# Point mutations in a nanobody modelled against a Burkholderiales cupin domain-containing protein

Target, a cupin domain-containing protein from Burkholderiales (possibly a single domain of it): MAQKHLEPGTKMNLSPLGIALGAARTTAVVKGRQLEVVRIVLLAGKRMKEHHVPGEMTVHCLEGCIEFQTPQTLHVLEPGDFVHLEAAAPHALHALKDSSALVTIVIGSV

Starting nanobody, numbered sequentially rather than by an antibody scheme: QVQLVESGGGLVQAEGSLRLSCLVSGDVKDYGVLGWYRQAPGKQREFVARITSSDTISYADSVRGRFTISKDNSKKTLYLQMGSLQPEDTAVYYCRLITRDDYWGQGTQVTVSS

All structures and changes in binding were predicted by a computational model that scores interfaces, and none was measured.

## 1. Thr99Tyr

Thr99, in CDR3 of the nanobody, only grazed target Leu96 and Lys97. The tyrosine variant was superior to the starting design by the score and became the reference. Tyr99 itself merely brushed Leu96. Elsewhere, nanobody Ser53 gained backbone and side-chain hydrogen bonds to target Glu67, and Val33 began to pack against that glutamate, while framework Tyr37 lost its hydrogen bond to target Glu78. The benefit was probably indirect, arising from a small shift in how the loops met the target.

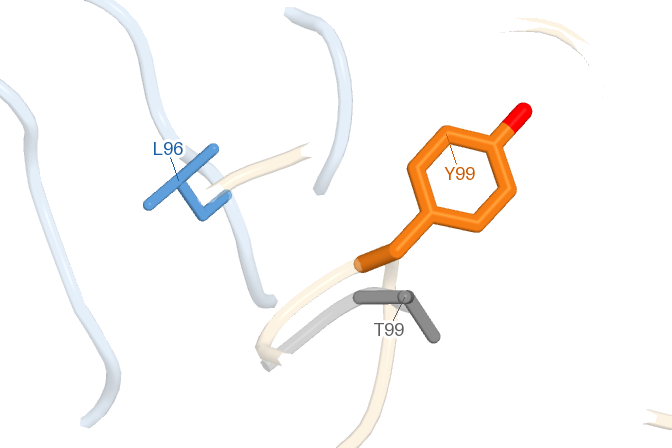
Thr99Tyr beside target Leu96, with the old side chain in gray, the new one in orange and the target in blue. The close-ups each come from a single predicted structure, whose polar contacts are dashed; the text counts only contacts that most of the models share.

## 2. Gly32Ile

Gly32, in CDR1, made marginal contact with target Leu96. With isoleucine there, the design was far inferior by the score, and glycine was retained. The model could not place this variant on the target with confidence. A branched side chain may have lacked room, or the loop may have needed a backbone shape that glycine adopts more easily.

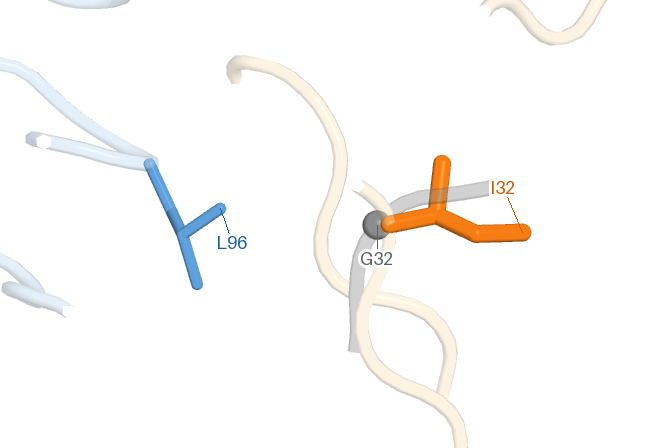
Gly32Ile with target Leu96.

## 3. Thr56Gly

Thr56, in CDR2, packed against target Leu74. The score rated the glycine variant inferior, and it was dropped. Gly56 had no consistent contact with the target. Removing the side chain presumably left Leu74 less covered and may also have loosened the loop.

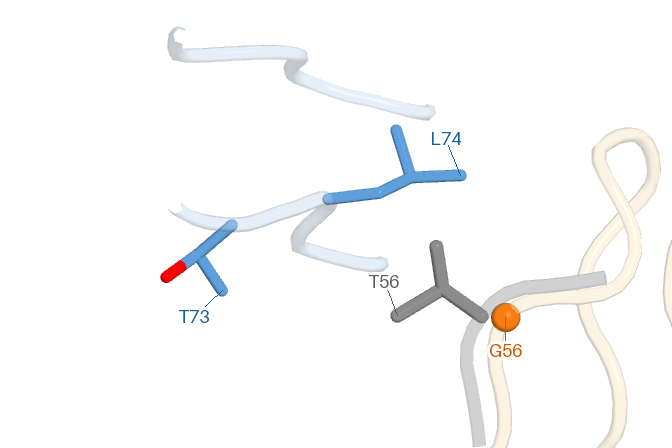
Thr56Gly with target Thr73 and Leu74.

## 4. Ser54Thr

Ser54, also in CDR2, lay just within reach of target Glu67 and Leu74. Threonine was comparable by the score, so the reference stood. Thr54 touched the same residues just as lightly, suggesting that the extra methyl group fitted but found little to pack against.

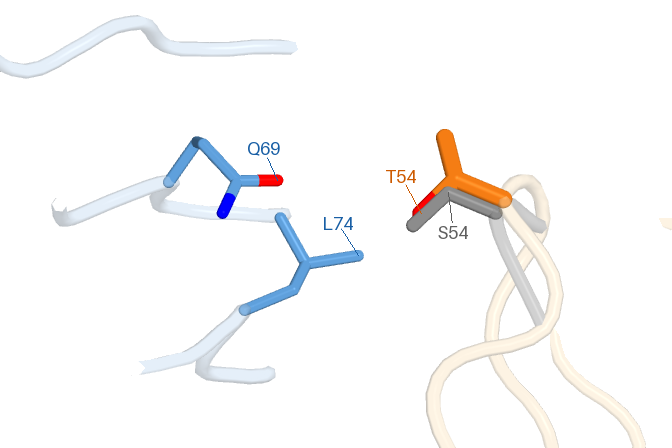
Ser54Thr with target Gln69 and Leu74.

## 5. Ile98Val

Ile98, in CDR3, rested against target Cys65, Leu96 and Lys97. Shortening it to valine gave a variant inferior by the score, and isoleucine stayed. Val98 reached the same partners, so their identity did not explain the loss. With one carbon fewer, it may have filled the space among them less completely.

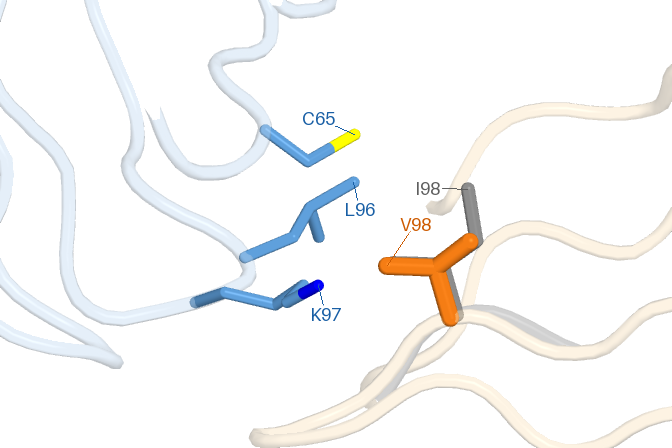
Ile98Val with target Cys65, Leu96 and Lys97.

## 6. Val33Ile

Val33, in CDR1, packed against target Glu67, Val76 and Leu96. By the score, the isoleucine variant was superior, and it became the reference, carrying Tyr99 with it. Ile33 kept the same partners, while nanobody Ile98 ceased to pack on Leu96. No new contact accounted for the gain, but a slightly longer aliphatic side chain may have fitted this largely nonpolar patch more snugly.

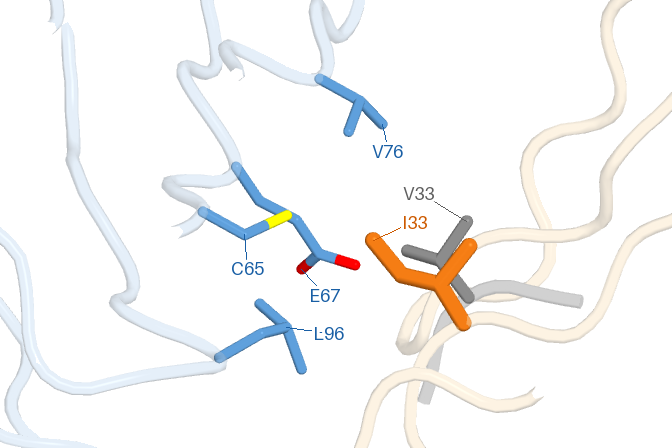
Val33Ile with target Cys65, Glu67, Val76 and Leu96.

## 7. Asp101Ser

Asp101, in CDR3, made only glancing contact with target Lys97. Serine left the score essentially unchanged and was not adopted. Ser101 touched the lysine just as faintly. The negative charge at this position apparently contributed little, perhaps because neighbouring Asp102 supplied the salt bridge to Lys97.

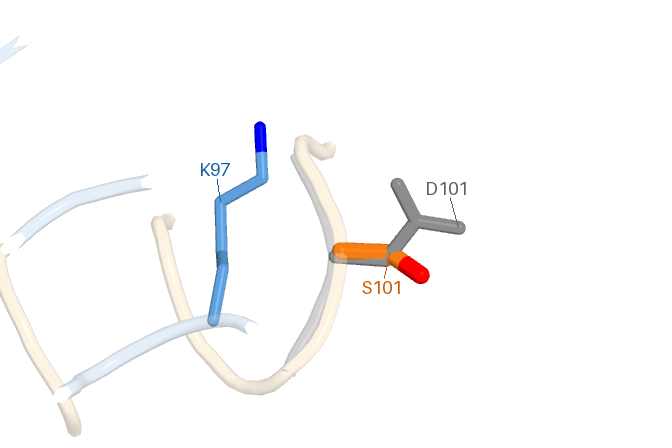
Asp101Ser with target Lys97.

## 8. Thr56Asn

In the reference that now contained Ile33, nanobody Thr56 only skimmed target Leu74. The asparagine variant was on a par by the score, and threonine remained. Asn56 did pack against Leu74, but laying a polar amide on a leucine probably offered little net benefit.

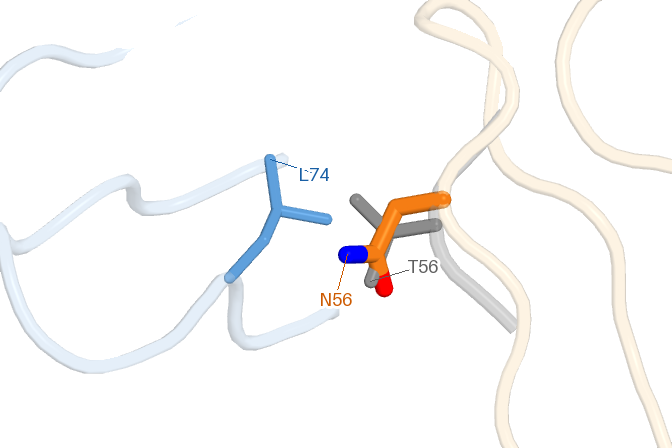
Thr56Asn with target Leu74.

## 9. Ser53His

Ser53, in CDR2, hydrogen-bonded to target Glu67 through both backbone and side chain, and also to target His94. Histidine proved far inferior by the score and was discarded. His53 packed on Glu67 and kept a hydrogen bond to it, but the backbone bond and the bond to His94 disappeared, as did the packing of nanobody Ile33 on Glu67. The ring was probably too large for a polar site that a small hydroxyl could enter closely.

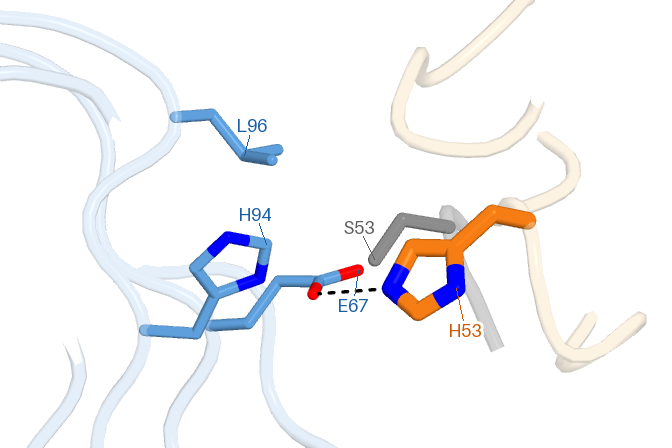
Ser53His with target Glu67, His94 and Leu96.

## 10. Arg96Asn

Nanobody Arg96, at the base of CDR3, formed a salt bridge with target Glu78. The score ranked the asparagine variant far inferior, and arginine was kept. Asn96 made no stable contact with the target. Being short and neutral, it could supply neither the reach nor the charge of arginine, which likely explained the loss.

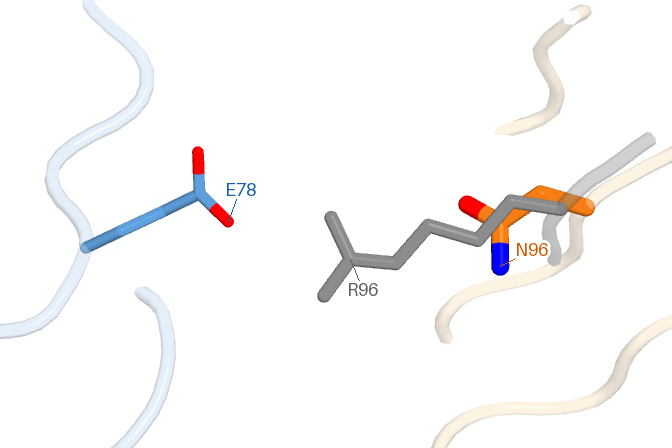
Arg96Asn with target Glu78.

## 11. Arg100Leu

Arg100, in CDR3, packed against target Ala44 and shared a backbone-to-backbone hydrogen bond with target Leu96. Substituting leucine made the design far inferior by the score, so the reference was unchanged. The backbone bond survived, but the packing on Ala44 did not. The side chain therefore seemed to matter in its own right, although this variant could not separate the length of arginine from its charge.

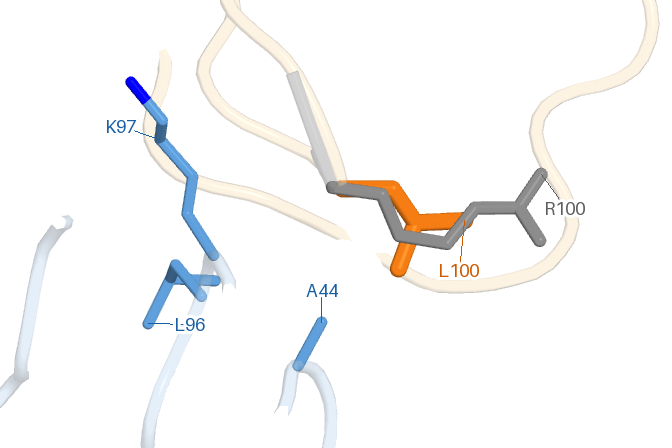
Arg100Leu with target Ala44, Leu96 and Lys97.

## 12. Ser53Tyr

Nanobody Ser53, with its hydrogen bonds to target Glu67 and His94, was next replaced by tyrosine. This variant was far inferior by the score and was set aside. No reliable binding pose emerged. Tyrosine carries its hydroxyl much farther from the backbone than serine does, and, as with histidine, its ring probably could not be accommodated.

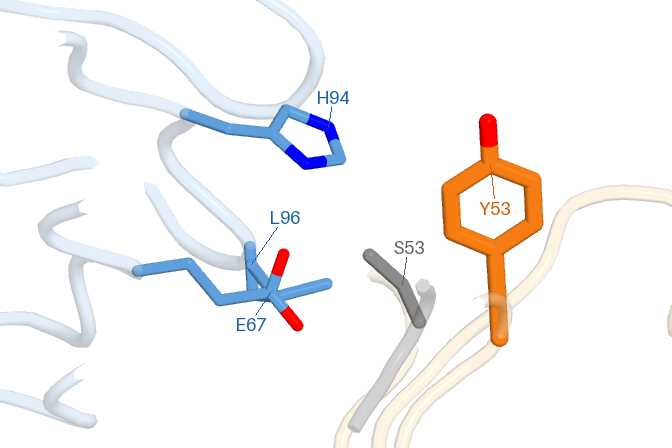
Ser53Tyr laid onto the earlier design's pose, with target Glu67, His94 and Leu96.

## 13. Arg50Phe

Arg50, at the start of CDR2, packed against target Val76. By the score, phenylalanine was far inferior, and arginine stayed. The predicted placement of the variant was too uncertain to assign contacts. A rigid ring may have fitted poorly where a flexible chain had lain. Losing a positive charge may also have mattered, since Arg50 had formed a salt bridge with target Glu78 in the starting design, though not in the reference.

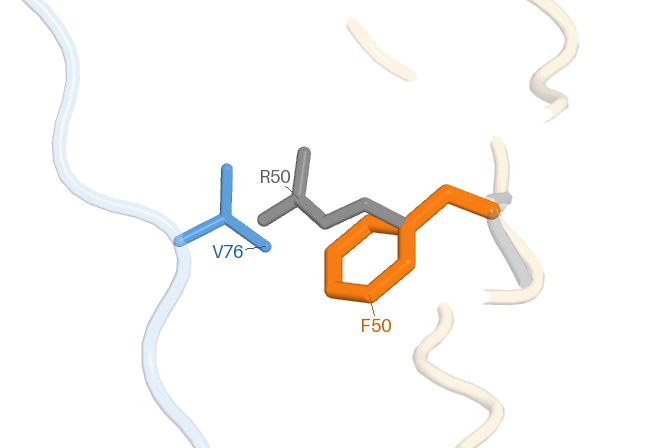
Arg50Phe laid onto the earlier design's pose, with target Val76.

## 14. Ser58Gln

Ser58, at the end of CDR2, had no persistent contact with the target. Glutamine emerged as superior by the score and joined Ile33 and Tyr99 in a new reference. Gln58 formed a hydrogen bond to the backbone of target Leu74, which lies in a strand. The longer side chain likely spanned a gap that serine could not.

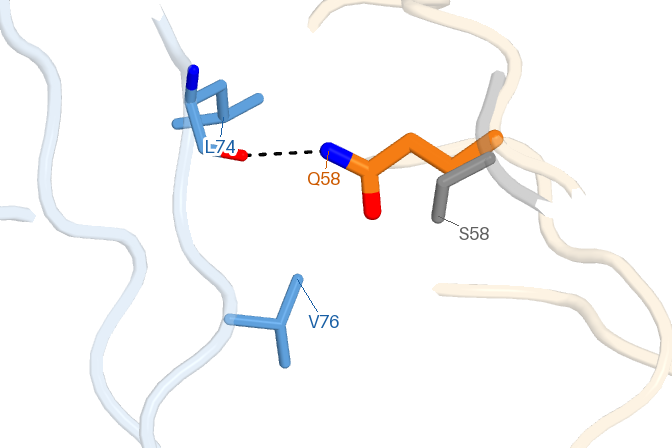
Ser58Gln with target Leu74 and Val76.

## 15. Ser54Phe

Nanobody Ser54 still only brushed target Glu67 and Leu74. The phenylalanine variant was inferior by the score and was not carried forward. Phe54 packed against Glu67, Leu74 and His94, so broader contact did not translate into stronger predicted binding. Whereas the small, polar threonine had been tolerated, a nonpolar ring may have crowded Glu67 and His94 or shielded them from water without offering a hydrogen bond.

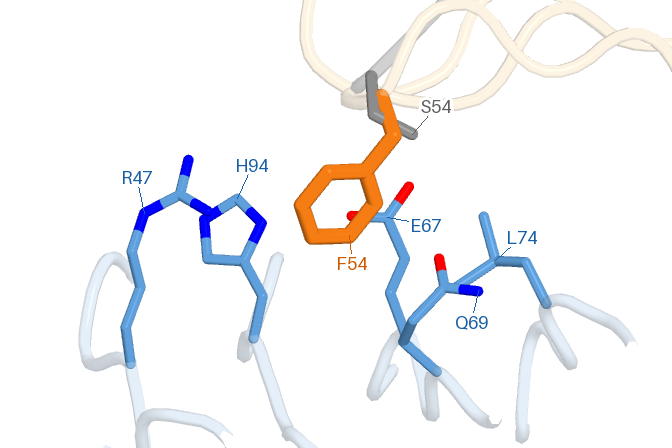
Ser54Phe with target Arg47, Glu67, Gln69, Leu74 and His94.

## 16. Ile33Phe

Nanobody Ile33 lay against target Glu67, Val76 and Leu96. Enlarging it to phenylalanine produced a variant far inferior by the score, and isoleucine was retained. Phe33 kept Val76 and Leu96 but lost Glu67, while nanobody Ile98 regained its packing on Leu96. Taken with the gain from valine to isoleucine, this suggested a space suited to a medium aliphatic side chain and too tight, or wrongly shaped, for a ring.

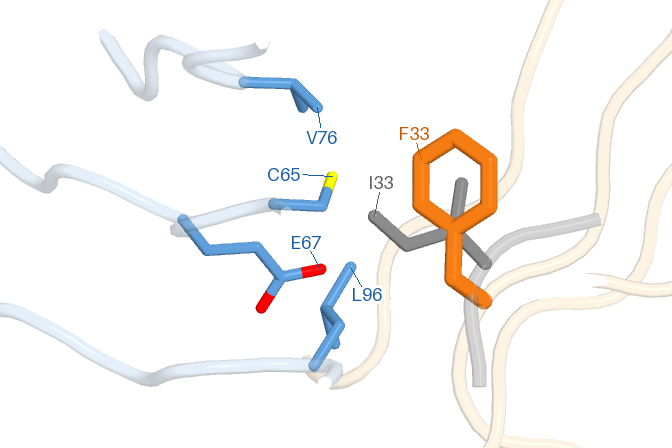
Ile33Phe with target Cys65, Glu67, Val76 and Leu96.

## 17. Thr56Val

Nanobody Thr56, in light contact with target Leu74, was changed to the similarly shaped but nonpolar valine. The score placed the variant roughly level with the reference, which was kept. Val56 packed on Leu74. Because asparagine and valine were both tolerated and glycine was not, having a side chain here seemed more important than its polarity.

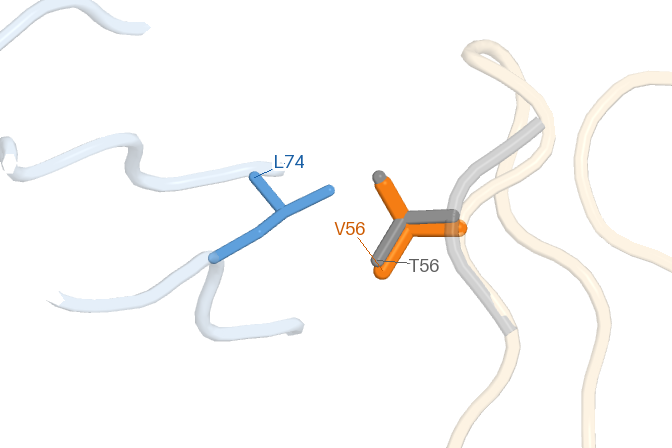
Thr56Val with target Leu74.

## The best design and what the target favors

The best design combined Val33Ile, Ser58Gln and Thr99Tyr. It was far superior to the starting nanobody by the score, and its interface was predicted with confidence.

Final nanobody: QVQLVESGGGLVQAEGSLRLSCLVSGDVKDYGILGWYRQAPGKQREFVARITSSDTIQYADSVRGRFTISKDNSKKTLYLQMGSLQPEDTAVYYCRLIYRDDYWGQGTQVTVSS

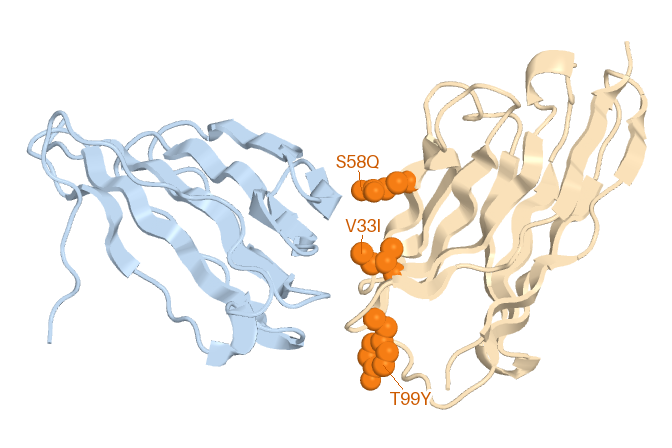
The whole final complex, with the target in pale blue, the nanobody in pale orange and the side chains that differ from the start as orange spheres.

The predictions favored close aliphatic packing on the target surface around Cys65, Val76 and Leu96. Isoleucine was preferred to valine at nanobody positions 33 and 98. Tyrosine was preferred to threonine at 99, apparently through effects elsewhere in the interface.

The favored polar contacts depended on side-chain length: a small serine at 53 for target Glu67 and His94, a longer glutamine at 58 for the Leu74 backbone, and arginine at 96 for Glu78. Arginine was also favored at 50, against target Val76, and at 100, against Ala44. Nanobody Thr52 packed on Leu74 and Asp102 paired with Lys97, but neither was varied, so their importance remained untested.

The predictions disfavored rings at nanobody positions 33, 50, 53 and 54, a bulky replacement for Gly32, and removal of the side chain at 56. They left room for modest changes at 54, 56 and 101, where contact was light, although none of those tried improved predicted binding.